# Fitting a minibinder to a helicase-associated domain

This site, on a helicase-associated domain-containing protein from an Acidobacteriota bacterium, sets a hydrophobic helix face among lysines and arginines. A binder has to cover the greasy surface while accommodating the positive charges around it.

Target sequence: MQTRPHCTADCTGNKSNGDRLTKIAFVWHLIKEAHKRGIEETRKYRKKHGTANCPVKYITADGYRLGEWQSRIKQRRKKRKLSPKTIKELETLGFEWGKRQESRLKD

Starting binder, 82 residues: SMMRVFRRGEKIAEEDPEAGVDYMEEIQKRMVSYAEKNLSPEERDRRLDDLVRFFKFAIRYMIRNFFAFSDEEAQYLYNLLQ

Here is the predicted structure of the unmutated complex.
Amino acid sequence: MQTRPHCTADCTGNKSNGDRLTKIAFVWHLIKEAHKRGIEETRKYRKKHGTANCPVKYITADGYRLGEWQSRIKQRRKKRKLSPKTIKELETLGFEWGKRQESRLKD
Amino acid sequence: SMMRVFRRGEKIAEEDPEAGVDYMEEIQKRMVSYAEKNLSPEERDRRLDDLVRFFKFAIRYMIRNFFAFSDEEAQYLYNLLQ
């Protein structure tokens, strides 16, 4: 490997286990924030547009791909891999699952 | 044991995915703190390496099984865990 005067991460060596665990802790945080963000952007969409369900290609003003998130949420519901709490939060907002998924929601 | 921690976090996340993550974060914080405060340097390094491997597995499992992400966001999160 060529040595450079102002080495990047390679020159400073590999990350310590402490640094690796700090990065993992940050990823835990990112996962929670993304989940919270999807719910909150759905709530904002409802307040602005009168309905919780946005178009699949909808992207918020600051770049959050809400339509894609809602599509993935519907897919998880169809596969029975969505937690009861998340289902309740979205249903409280008036979120609609689609004709096929709505028949299952009556369970 | 690590498997018991994992199974408990999994069961919590099945009901409430954020609560499952909160549980895993707290357990990680406590295990790391214990190792840093109580183990010799050699034992600490080995233990922390074990924790890296366990929590990388756990977080990938949580991403795959309990949360929705765009494909780009999921790939970004997986890349951070390499």

All structures and binding outcomes here are computed, not measured. Each mutant is made from the running best and replaces it only by ranking higher.

## D49E+V52A

In binder helix 3, D49 forms a salt bridge with target R20, and V52 rests against target N17, R20 and L21. Benchmarked against the starting design, this mutant ranks higher for predicted binding, and both swaps carry forward. E49 only grazes target N17 and R20, while A52 keeps R20 and L21. These sparser contacts do not explain the gain.

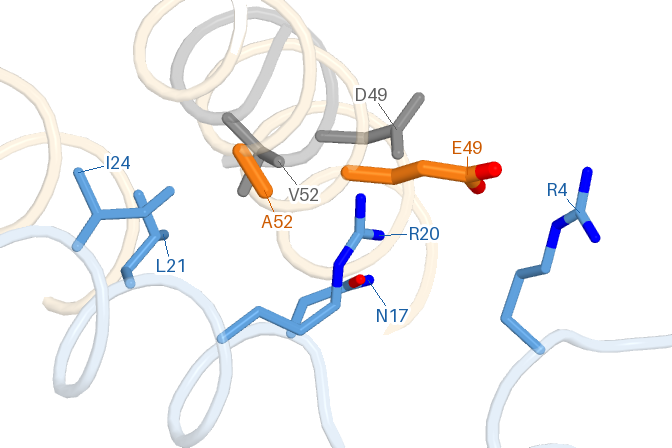
D49E+V52A beside target R4, N17, R20, L21 and I24, with old side chains gray, new ones orange and target residues blue. In every panel, a dashed line is a polar contact in that particular model; the discussion ignores those that don't recur across predictions.

## P17S+L77F

Binder P17, in helix 2, touches target S83; L77, in helix 4, meets target V27 and L30. Predicted affinity goes up, making this the running best. F77 also reaches target I31, whereas S17 makes only light contact. The larger ring probably covers the hydrophobic face better, though removing proline may contribute.

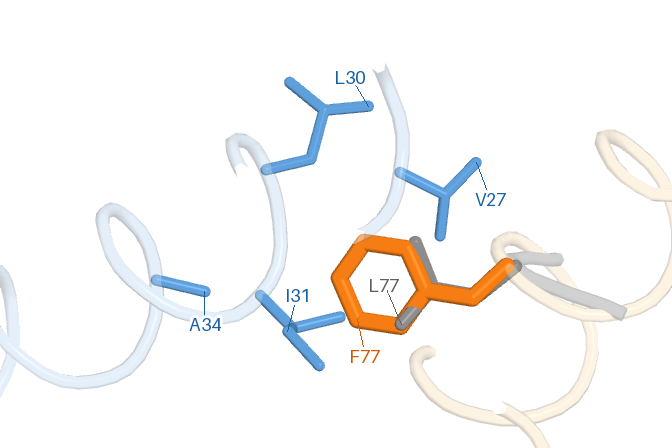
L77F beside target V27, L30, I31 and A34.

## E14K+A52V

Binder E14, in helix 1, brushes target S83 and P84, while A52 contacts target R20 and L21. If you make both swaps, predicted binding stays about put. K14 remains peripheral and V52 regains target N17. Restoring valine at no evident cost hints that D49E matters more in the earlier pair.

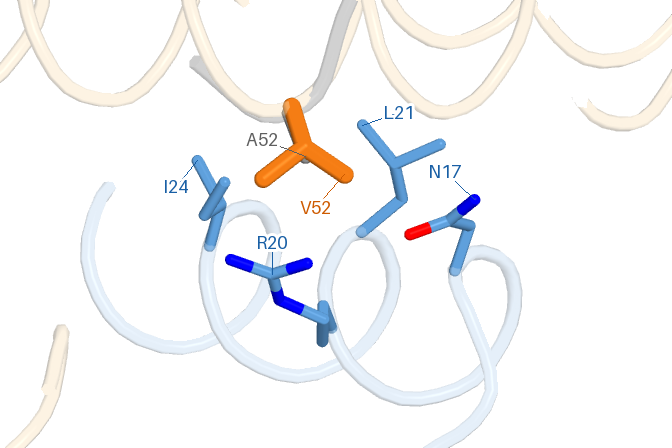
A52V beside target N17, R20, L21 and I24.

## L51F+L81V

Binder L51, in helix 3, touches target L21; L81, in helix 4, touches target I24 and V27. The predicted verdict is neutral. Both replacements keep the same partners, suggesting that these hydrophobic positions allow some variation in size.

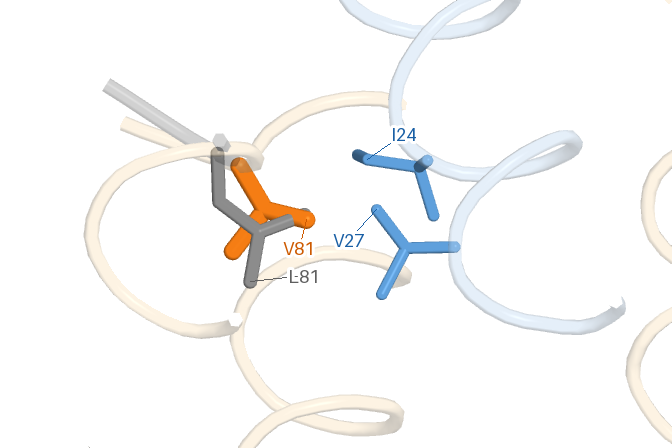
L81V beside target I24 and V27.

## Q28I+F66P

Binder Q28, in helix 2, hydrogen-bonds to target W28 and the backbone of target L21. Loop residue F66 skims target R76. Against the running best, the mutant ranks far lower for predicted binding. It has no reliable placement from which to read contacts. Isoleucine cannot supply glutamine's hydrogen bonds, and proline may distort the loop; either could be responsible.

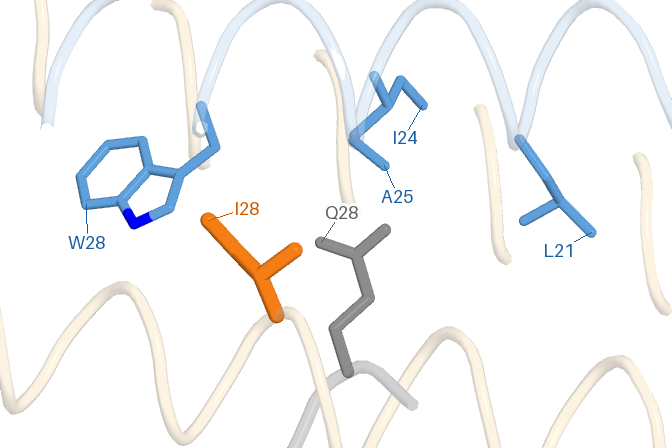
Q28I beside target L21, I24, A25 and W28.

## E25M+R60I

Binder E25, in helix 2, lies against target W28 and pairs with target K32; R60, in helix 3, has no consistent partner. Predicted affinity is essentially unchanged. M25 loses the salt bridge but still touches the tryptophan, so the charge appears dispensable here.

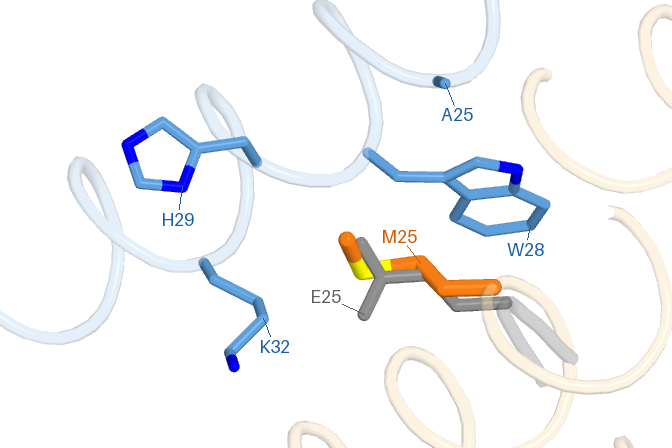
E25M beside target A25, W28, H29 and K32.

## E14M+S70A

Binder E14 lightly touches target S83 and P84, as loop residue S70 does target R72. With these swaps, modelled binding holds roughly level. Both new residues remain marginal, and the salt bridge from binder E73 to target R72 disappears without an evident penalty.

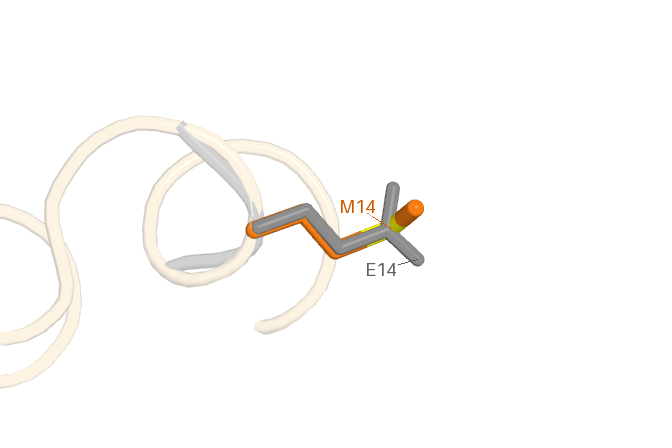
E14M, with no target residue close enough to draw.

## D45T+F69N

Binder D45, in helix 3, hydrogen-bonds to target N17, and loop residue F69 covers target I31 and A34. The predicted verdict is a loss. T45 instead meets target N14, while N69 turns to target R72 and hydrogen-bonds to R76. That new bond probably cannot repay the lost bonds and hydrophobic cover.

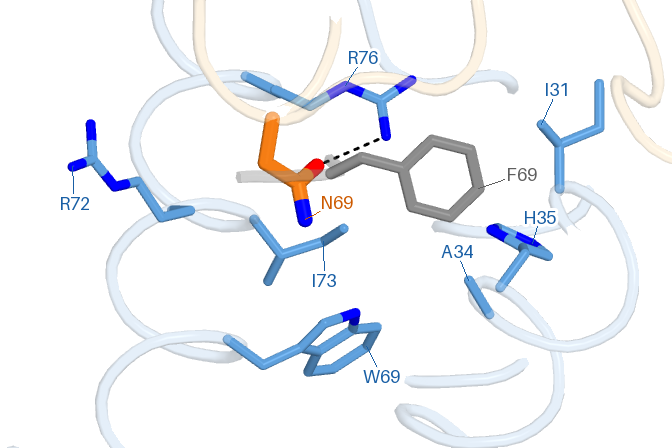
F69N beside target I31, A34, H35, W69, R72, I73 and R76.

## E25A+Q28W

Binder E25 and Q28 both contact target W28, and also engage target K32 and L21, respectively. The mutant ranks below the running best for predicted binding. A25 loses the salt bridge, and the new tryptophan leans on target L21 and I24 without glutamine's hydrogen bonds. Since M25 manages without that bridge, position 28 is the likelier cause.

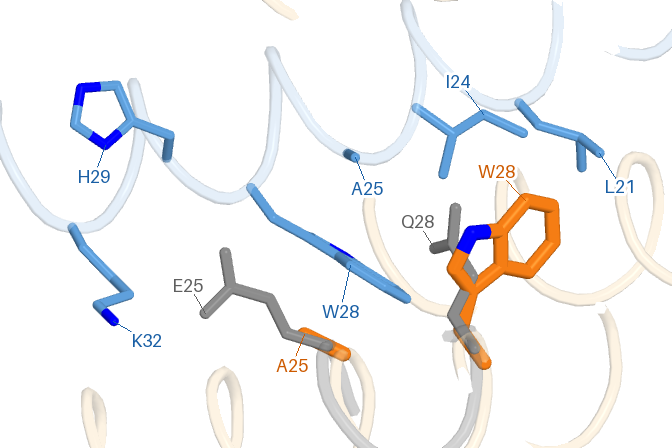
E25A+Q28W beside target L21, I24, A25, W28, H29 and K32.

## E15T+M62R

Binder E15, in helix 1, shares a backbone-to-backbone hydrogen bond with target K85; M62, in helix 3, sits against target W28. Predicted affinity drops sharply, and no dependable binding arrangement emerges. Putting arginine's charge into a hydrophobic contact is a plausible cause, although branched threonine could also disturb the backbone.

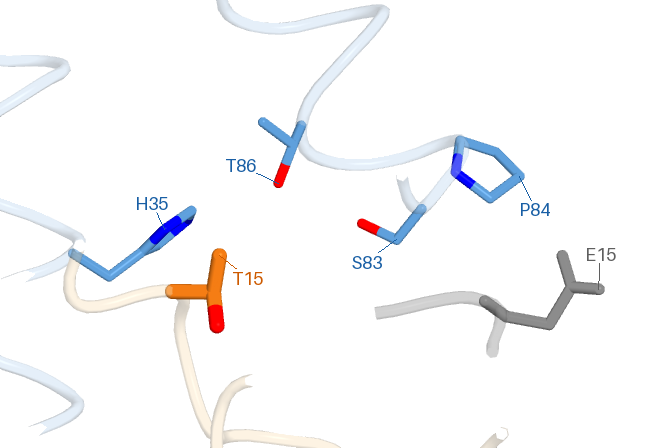
E15T laid onto the earlier design's pose, beside target H35, S83, P84 and T86.

## D45Y+A68M

Binder D45 hydrogen-bonds to target N17, while loop residue A68 nestles against target R72 and I73. If you make these swaps, expected binding goes down. Y45 moves to target G13 and N14, and M68 reaches target H35, I73, R76 and L82. As with D45T, the bonds to target N17 vanish, which may outweigh the wider contact; methionine might also crowd the loop.

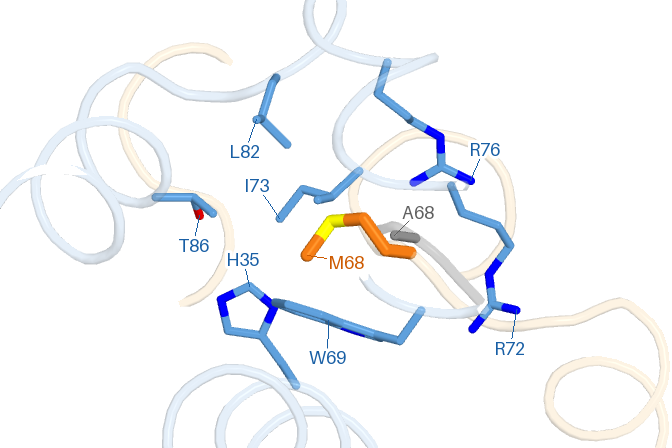
A68M beside target H35, W69, R72, I73, R76, L82 and T86.

## E18D+F55N

Binder E18, in helix 2, lies along target H35 and K36; F55, in helix 3, covers target I24. The computed verdict is a loss. The shorter D18 scarcely reaches its partners. N55 keeps target I24 and hydrogen-bonds to target W28, but binder Q28 loses its own bond to that tryptophan. Reduced packing at both positions may explain the decline.

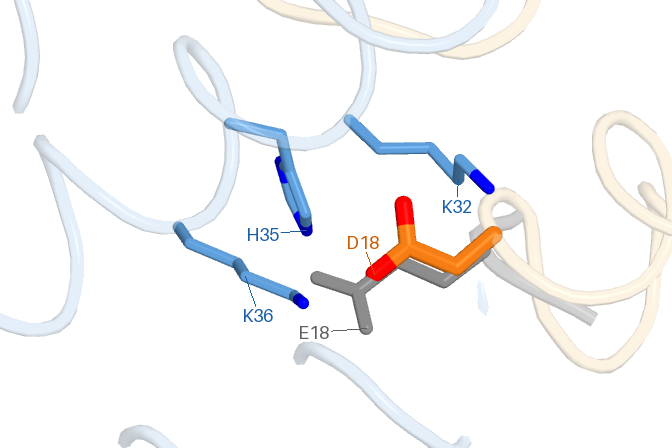
E18D beside target K32, H35 and K36.

## S17L+I59V

Binder S17 grazes target H35, S83 and T86, while I59, in helix 3, contacts target I24, V27 and W28. The mutant ranks about equally with the running best for predicted binding. L17 settles against target H35, and V59 retains isoleucine's partners, so a slightly smaller hydrophobic residue seems sufficient.

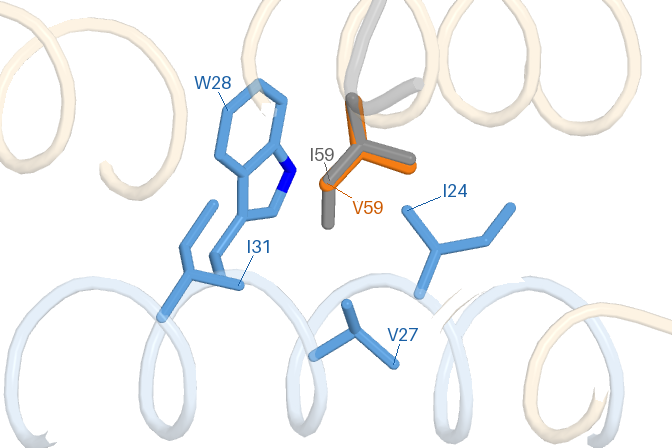
I59V beside target I24, V27, W28 and I31.

## S17A+E18L

Binder S17 makes only glancing contacts, and E18 rests on target H35 and K36. Predicted affinity stays about the same. A17 gains a backbone hydrogen bond to target S83, and L18 touches target K32, H35 and K36. Taken with E18D, this suggests that position 18 depends more on packing than on charge.

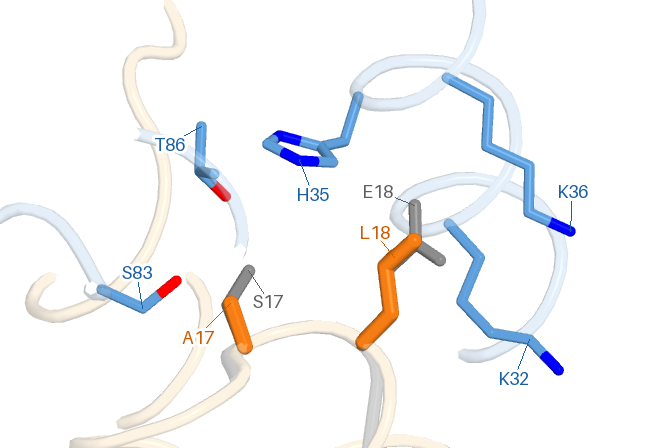
S17A+E18L beside target K32, H35, K36, S83 and T86.

## D16E+E73A

Binder loop residue D16 forms a salt bridge with target K85, as E73, in helix 4, does with target R72. Make both swaps and predicted binding falls steeply, leaving the binder's placement uncertain. E14M+S70A loses the E73 bridge harmlessly, so suspicion falls on D16E, whose extra length may misplace the charge.

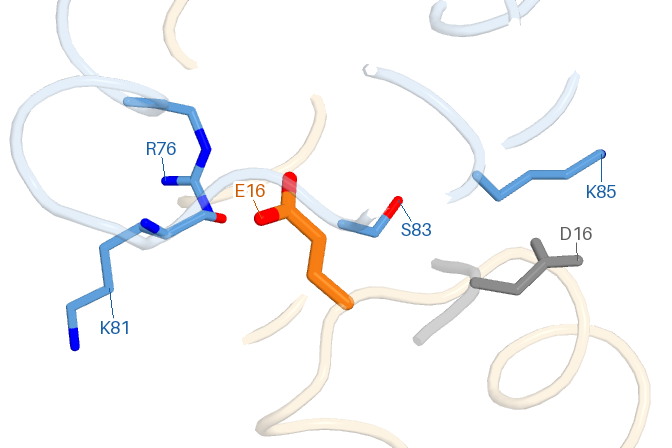
D16E laid onto the earlier design's pose, beside target R76, K81, S83 and K85.

## E49Q+F67Q

Binder E49 brushes target N17 and R20. Loop residue F67 lies against target H35, its backbone bonding to target R76. The predicted verdict is a large loss. Q49 contacts target N17, but Q67 only skims target I31, H35 and R76. Losing the ring may loosen the loop, and removing an acid near target R20 may add to the cost.

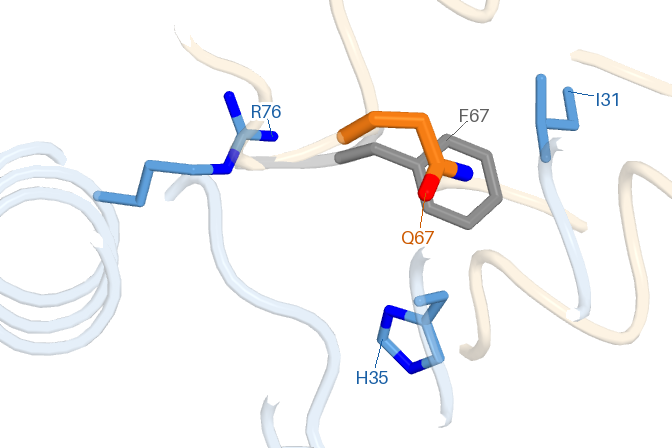
F67Q beside target I31, H35 and R76.

## V32A+N65D

Binder V32, in helix 2, touches target L21; N65, ending helix 3, makes a backbone hydrogen bond to target R76. The mutant ranks far below the running best for predicted binding. The binder shifts and loses its links to target K85. A32 has no stable partner, and D65 hardly touches target R72, R76 and K81. Either swap could trigger the shift; nearby positive charges apparently do not guarantee that an acid helps.

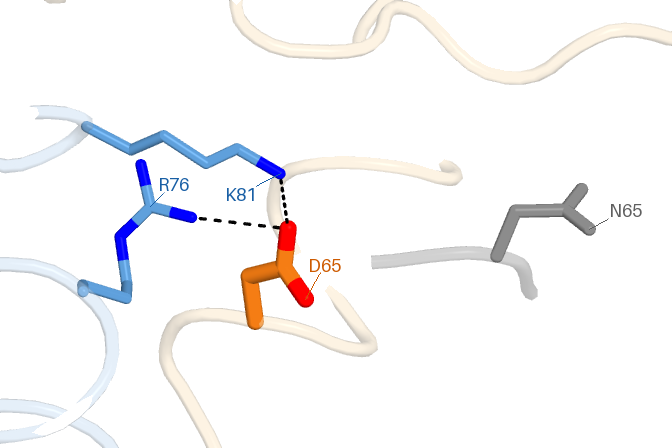
N65D beside target R76 and K81, with the old binder laid onto the new pose.

## E15F+E25S

Binder E15 bonds through its backbone to target K85, and E25 engages target W28 and K32. Predicted affinity goes down heavily. S25 keeps only the tryptophan contact, F15 has no lasting contact, and binder D16 loses its salt bridge to target K85. Disruption around that lysine is the likeliest reason, though serine may contribute.

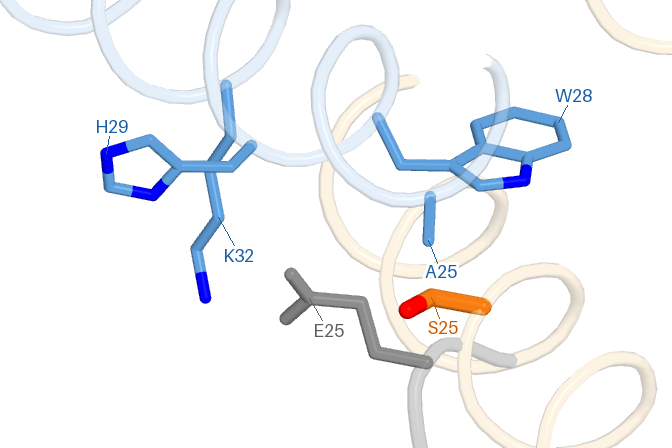
E25S beside target A25, W28, H29 and K32.

## D49E+V52A+P17S+L77F

The overall best design carries these four swaps. It ranks far above the start for predicted binding, with a confidently modelled interface.

Final sequence: SMMRVFRRGEKIAEEDSEAGVDYMEEIQKRMVSYAEKNLSPEERDRRLEDLARFFKFAIRYMIRNFFAFSDEEAQYFYNLLQ

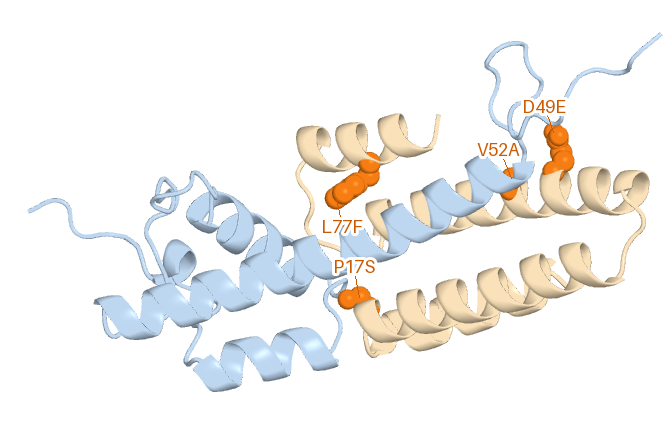
The final complex, with the target pale blue, the binder pale orange and side chains changed from the start as orange spheres.

## What this target wants

Because the swaps come in pairs, individual preferences are inferences. The predictions favor hydrophobic cover from target L21 to H35, supplied by binder V32, F55, I59, M62, F67, F69 and F77. Hydrophobic alternatives are tolerated at binder positions 51, 52, 59 and 81, and positions 14, 17, 60 and 70 look permissive. Binder positions 18 and 25 can give up their charge if the side chain remains substantial.

Around that cover, the predictions favor precisely placed polar groups: binder Q28 bonding to target L21 and W28, binder D45 to target N17, and binder E15 and D16 to target K85. They also favor keeping binder E49, N65 and the small A68. The changes to avoid are polar replacements at binder positions 55, 62, 67 and 69, proline at 66, and swaps that sacrifice the bonds at 15, 16, 28 or 45, even when they add contacts elsewhere.